User: Which surface of the 4-vinyl reductase 4VR domain-containing protein does this 84-residue minibinder cover?

Target: MIEKVGYFLGKLVKVEDGLSGLKKGFEKFFNELKEFQDFEFSAKITEDKLITKSKCPIHKYFGFYCDKFCLSFVEGFARAYGVTKVRRVERQPKSDYCVFEFEI

Starting binder: DDKINEDDEEEFIKKFIRSVIKKLKEVLKNHDKQTKEQLQEVLAFAMFLFAALRIAAKKNGDKELEEFIKELEDIIKKLKEILK

Predicted starting complex, target first:
Amino acid sequence: MIEKVGYFLGKLVKVEDGLSGLKKGFEKFFNELKEFQDFEFSAKITEDKLITKSKCPIHKYFGFYCDKFCLSFVEGFARAYGVTKVRRVERQPKSDYCVFEFEI
Amino acid sequence: DDKINEDDEEEFIKKFIRSVIKKLKEVLKNHDKQTKEQLQEVLAFAMFLFAALRIAAKKNGDKELEEFIKELEDIIKKLKEILK
Repeated sequence: MIEKVGYFLGKLVKVEDGLSGLKKGFEKFFNELKEFQDFEFSAKITEDKLITKSKCPIHKYFGFYCDKFCLSFVEGFARAYGVTKVRRVERQPKSDYCVFEFEI
Repeated sequence: DDKINEDDEEEFIKKFIRSVIKKLKEVLKNHDKQTKEQLQEVLAFAMFLFAALRIAAKKNGDKELEEFIKELEDIIKKLKEILK
């Protein structure tokens, strides 16, 4: 269910496919979320990988979301852009940031 | 030749959104029967849906999407009060 939510929300935001499109989609999506909360978000494409870095208060309000659902949501969001390889490299609170890597 | 496929996809997404909003309202009505963790998950869904709908509404100016956004604002406000 969470993956499907991510997929449909990714499709709602999508302008173009691929890693470049996904970067823009995440940037737009997190920009809107900043209106609710103090989110930090950045993304870059390096050597056929999209790397995202985020800092958010989700663990304060949604502790088990980070443990159980965040990766699934991100996987679904990425799938809407044709991006199927997703890894969570770092996560809060052990790291200062959540870091994901995306590949086609 | 499939002129309706794009309209059909939009219809499915709106149907999905209506279904999610209905479920969120049911959870809010029965919040005493939910765990704090369940209510936190519901709030996260509501916030994510709200963000995506605002982006979509800016593209199209769709009145139905604007109505969904207003419903979600109310749901989010109530959930934050319950969880504070």

Model: It covers a mostly helical, hydrophobic face with charged edges. Binder helix 1 lies against target V5, F8 and L12, while helix 2 runs from target F62 across F29 and L33 to the acidic E32 and E35. Helix 3 touches target F36. None of these binders has been made or assayed, so all structures and outcomes are computed.

User: The best design so far is our reference, beginning with this one. What do the binder edits I55H and K58V do?

Model: Predicted affinity falls sharply. In the reference, I55 nestles among target V13, K28, F29 and E32, and K58 forms a salt bridge with target E32. The mutant has no reliable pose, but a polar ring in that niche and the missing charge could both be costly.

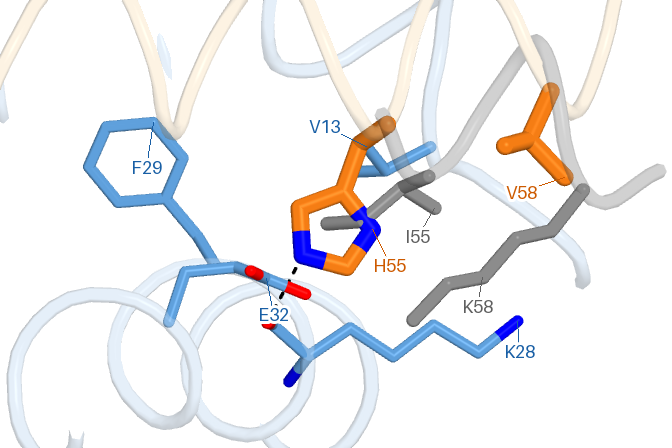
Binder edits I55H and K58V, with old side chains in gray, new ones in orange, and target V13, K28, F29 and E32 in blue. Dashes in these pictures mark polar contacts in a single prediction; the text goes by what most predictions agree on, which may be fewer bonds.

User: What about L43A, A56E, K58R and K59Q?

Model: The set is predicted to destabilize the complex. Originally, A56 touches target L12, K58 pairs with target E32, and K59 hydrogen-bonds to the target backbone at L12 and K14. Binder L43 has no consistent partner on the target. The mutant's placement is uncertain, so I cannot tell which contacts survive.

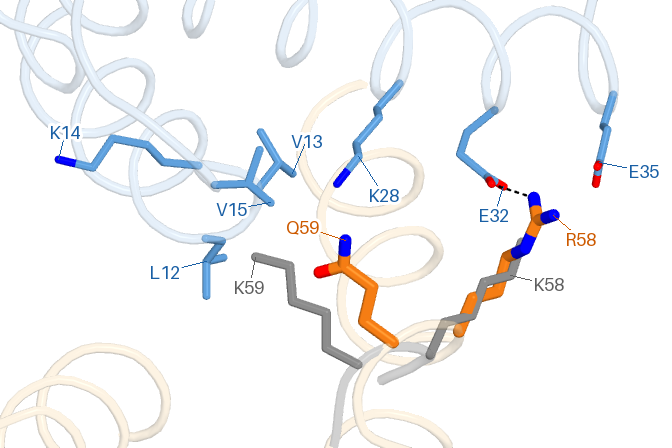
Binder edits K59Q and K58R near target L12, K14, E32 and E35.

User: How do F16L and A52L fare?

Model: The modelled interaction gets weaker. F16 rests on target V5 and F8, and A52 on target L9. The new contacts cannot be trusted, though leucine may cover less surface than the ring at 16 or crowd the space at 52.

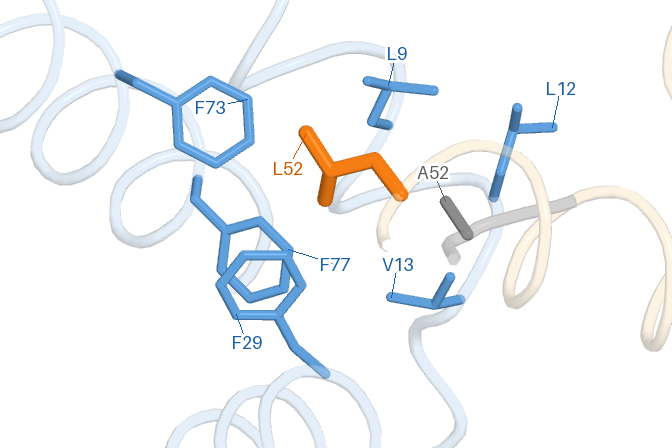
Binder edit A52L among target L9, L12, V13, F29, F73 and F77.

User: And E9L with E37R?

Model: Predicted affinity is lower. Leucine cannot keep the salt bridge from E9 to target K11, whereas E37 only grazes target F64. That makes the lost charge pair a plausible cause, although this mutant has no clear binding pose.

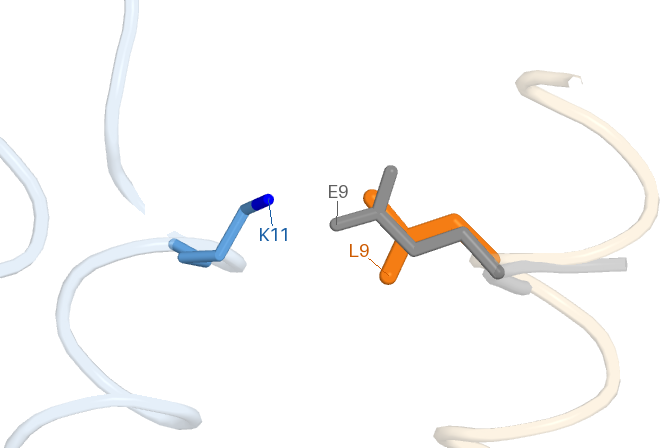
Binder edit E9L beside target K11, with the mutant laid onto the reference's pose.

User: What happens with M47L and R54N?

Model: The modelled interface deteriorates. M47 lies against target F36 and Q37, and R54 forms salt bridges with target E32 and E35. The new arrangement is unresolved, but asparagine is short and neutral and cannot replace those ion pairs.

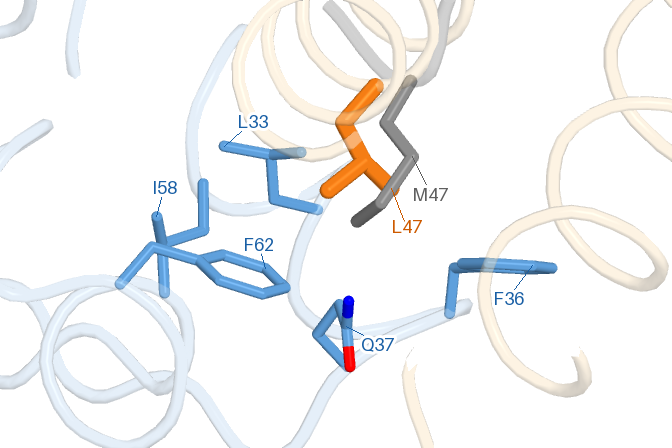
Binder edit M47L with target L33, F36, Q37, I58 and F62.

User: Suppose the edits are F48Q and I55Y.

Model: They are predicted to destabilize the complex severely. F48 sits among target F29, L33, Y65 and F73, and I55 occupies the niche by target V13. No dependable pose emerges. Burying an amide may be costly, and tyrosine may be too bulky for the niche.

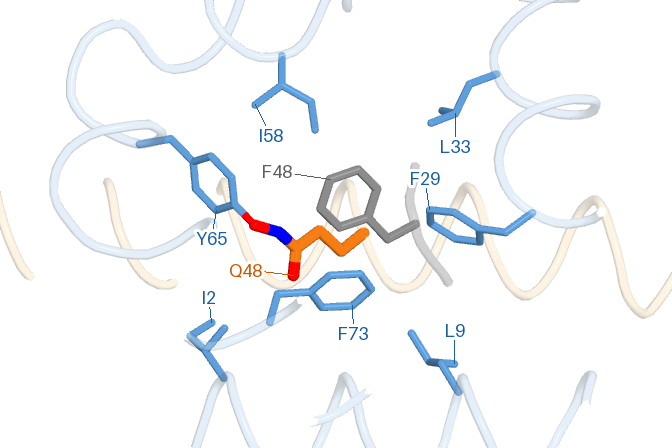
Binder edit F48Q among target residues including F29, L33, Y65 and F73.

User: What about R54M with K58R?

Model: Predicted affinity falls, and the starting design remains the reference. Both original residues pair with target E32, and R54 also with target E35. Arginine keeps the charge at 58, but methionine removes it at 54. That may explain the loss, though the mutant cannot be placed with confidence.

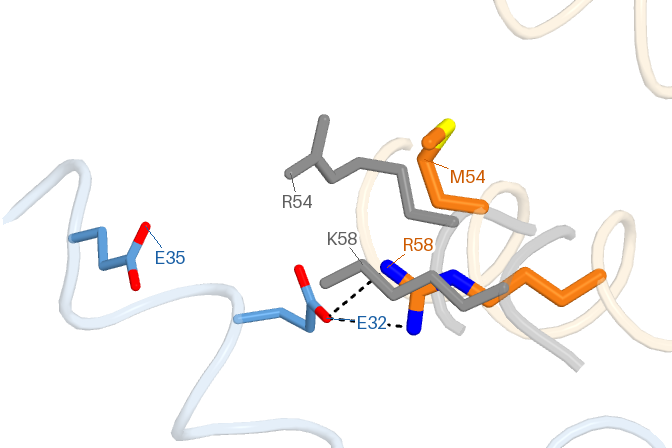
Binder edits R54M and K58R opposite target E32 and E35.

User: How does F45I with A56K compare?

Model: Predicted affinity rises, and this mutant becomes the reference. F45 contacts target I2 and V5, while I45 keeps only I2. K56 touches target L12, as alanine does. Elsewhere, binder F16 gains target K4 and binder L49 gains target L9, while binder I13 leaves target L12 and binder K59 loses its backbone hydrogen bonds. The helices may settle more comfortably, but neither edit can be credited alone.

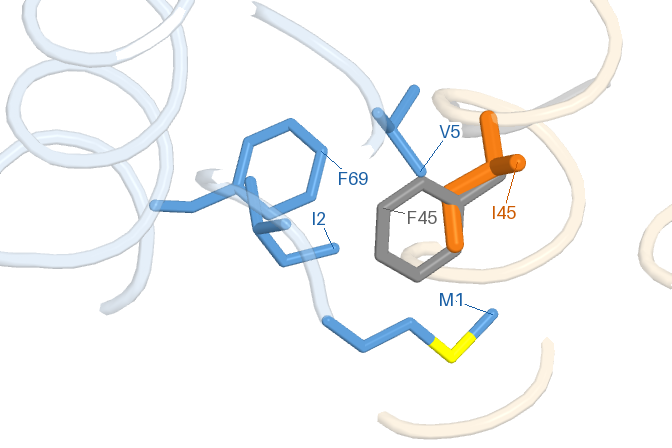
Binder edit F45I next to target M1, I2, V5 and F69.

User: From there, what do F12E and F48A do?

Model: The modelled interface improves, so both edits carry forward. E12 still lies against target F8, and A48 keeps target F29 and F73 while giving up L33. Binder I13 now reaches target K11 and L12, and binder Q40 stops packing against target Y61. Removing a large ring may let the helices seat more closely, and glutamate may suit the lysine-rich target helix.

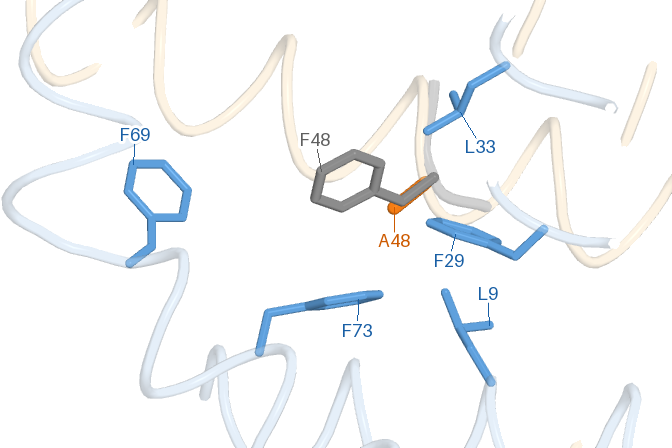
Binder edit F48A facing target L9, F29, L33, F69 and F73.

User: And F16E with A44L?

Model: This pair is predicted to destabilize the complex. F16 spans target K4, V5 and F8, but E16 retains only F8. Position 44 keeps target F69 and trades Y65 for I58 and F62. Although binder I17 gains target F8, binder E12 loses it, and binder E9 and I13 both let go of target K11. A loosened helix 1 may be responsible.

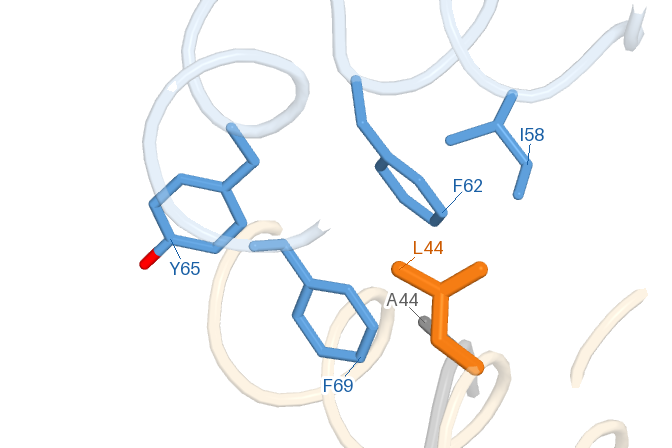
Binder edit A44L with target I58, F62, Y65 and F69.

User: What comes of F50Y and R54L?

Model: Predicted affinity is lower. Either ring at 50 rests on target F36, but L54 merely brushes target E32 and forfeits arginine's salt bridges to target E32 and E35. Their loss is the likelier explanation.

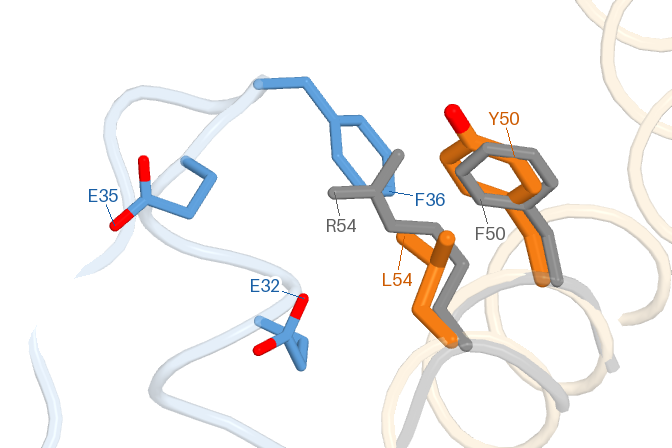
Binder edits R54L and F50Y beside target E32, E35 and F36.

User: What if the edits are I13G and R54G?

Model: The modelled interaction gets much weaker. Glycine removes the side chain that meets target F8, K11 and L12 from position 13, and the one that pairs with target E32 and E35 from 54. No credible pose remains, and glycine's flexibility may also unsettle both helices.

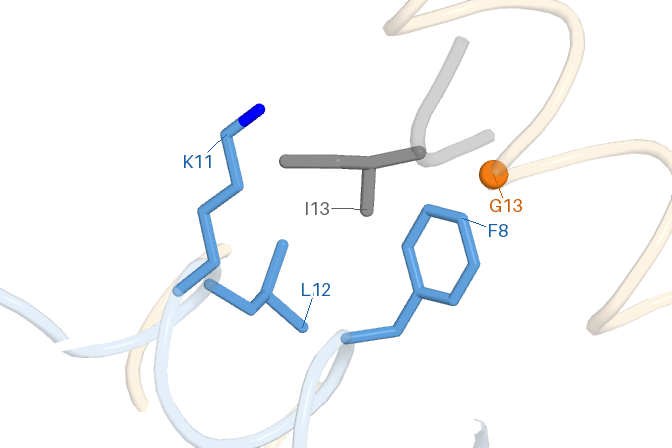
Binder edit I13G opposite target F8, K11 and L12.

User: How about E12W and E41W?

Model: Predicted affinity falls steeply. W12 keeps target F8, and W41 keeps target I2 while adding K68. Binder M47 gains target L33, and binder K80 hydrogen-bonds to the backbone of target F36, while binder I13 loses target K11. These contacts do not explain so large a drop.

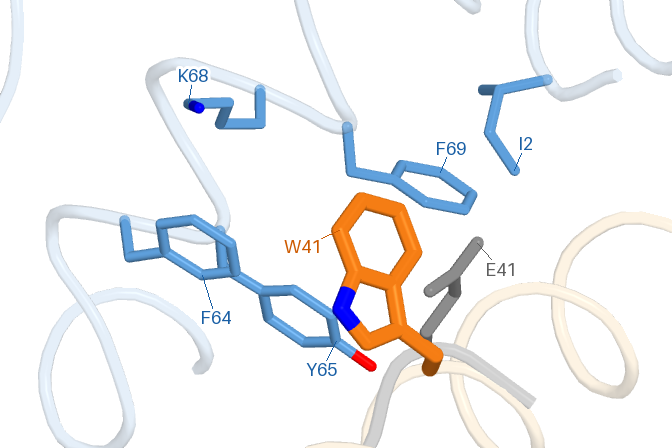
Binder edit E41W near target I2, F64, Y65, K68 and F69.

User: And A44S with K56E?

Model: The modelled interface deteriorates. S44 keeps target Y65 and F69, and E56 keeps target L12, although binder L53 loses its contact with that leucine. Serine's hydroxyl may suit the aromatic patch poorly, or the charge reversal at 56 may be unfavorable.

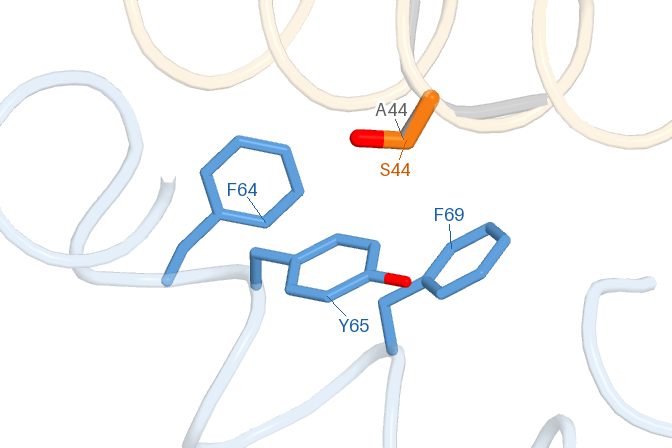
Binder edit A44S against target F64, Y65 and F69.

User: What do Q40F, A44M, F50H and I55V do together?

Model: They are predicted to stabilize the complex, giving a new reference. F40 gives up glutamine's hydrogen bond to the backbone of target Y61, but keeps target F62 and adds I58. M44 retains target F69 without Y65, H50 stays on target F36, and V55 retains target V13, K28 and E32 without F29. Binder K36 and E37 gain target F62, and binder K58 now packs against target E32. Fuller coverage around target F62 may be the benefit, though no edit is isolated.

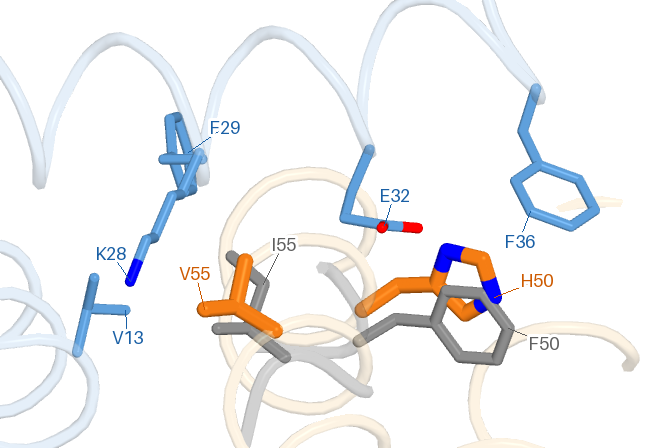
Binder edits I55V and F50H with target V13, K28, F29, E32 and F36.

User: What about F16W, E37N, A48S and L49Y?

Model: Predicted affinity is essentially unchanged, so the reference stays. W16 keeps target F8 but loses K4 and V5. N37 loses target F62 but hydrogen-bonds to Y65. S48 keeps target F29 and F73, and Y49 adds target F8 to L9. Binder I17 gains target F8, while binder E12, I13 and K36 lose target F8, K11 and F62, respectively. The gains and losses may cancel.

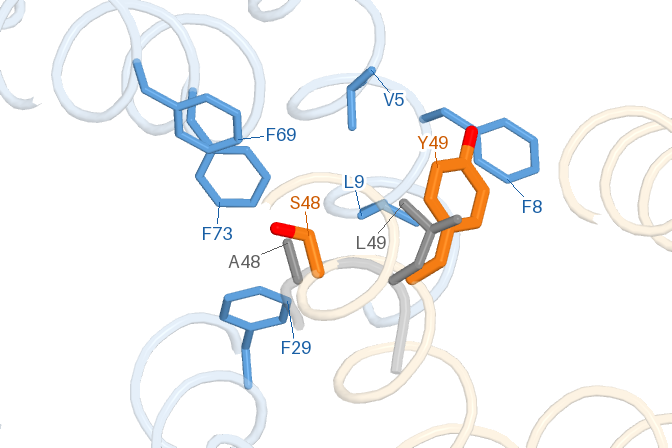
Binder edits A48S and L49Y among target V5, F8, L9, F29, F69 and F73.

User: Which design is best overall?

Model: It is the one carrying F12E, Q40F, A44M, F45I, F48A, F50H, I55V and A56K. Its predicted affinity is far higher than the starting design's, and its interface is modelled with confidence.

Final binder: DDKINEDDEEEEIKKFIRSVIKKLKEVLKNHDKQTKEQLFEVLMIAMALHAALRVKAKKNGDKELEEFIKELEDIIKKLKEILK

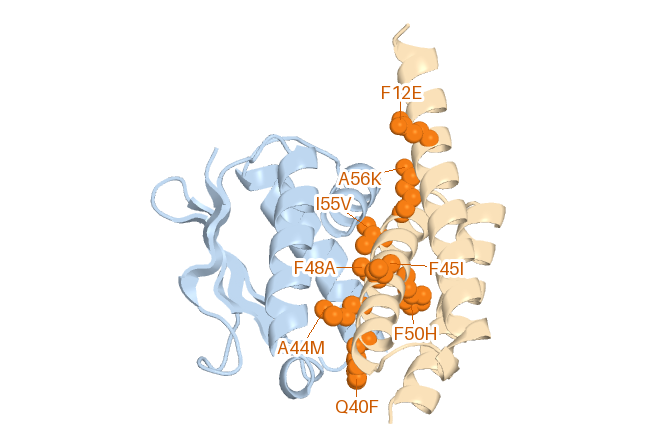
The whole final complex, with the target in pale blue, the binder in pale orange, and side chains that differ from the start as orange spheres.

User: So what does this target want from a binder?

Model: Every mutant combines edits, so the preferences at single positions are inferences. Along binder helix 2, the predictions favor hydrophobic side chains of the appropriate size: F40 against target I58 and F62, M44 against target F69, and I45 against target I2. Small residues at binder 48, 51 and 52 suit the central patch around target F29, and valine or isoleucine suits 55. On helix 1, they favor I13 and an aromatic ring at 16 to cover target F8 and its neighbors.

At the edges, they favor complementary charges: binder E9 for target K11, binder K58 for target E32, and especially binder R54 for target E32 and E35. Every mutant that replaces R54 has lower predicted affinity.

The predictions argue against removing those charges, and against rings at binder 55, glutamate at 16 or 56, glycine at 13 and 54, and the tryptophan pair at 12 and 41. They favor a close fit between the helices, bordered by salt bridges, over simply adding bulk.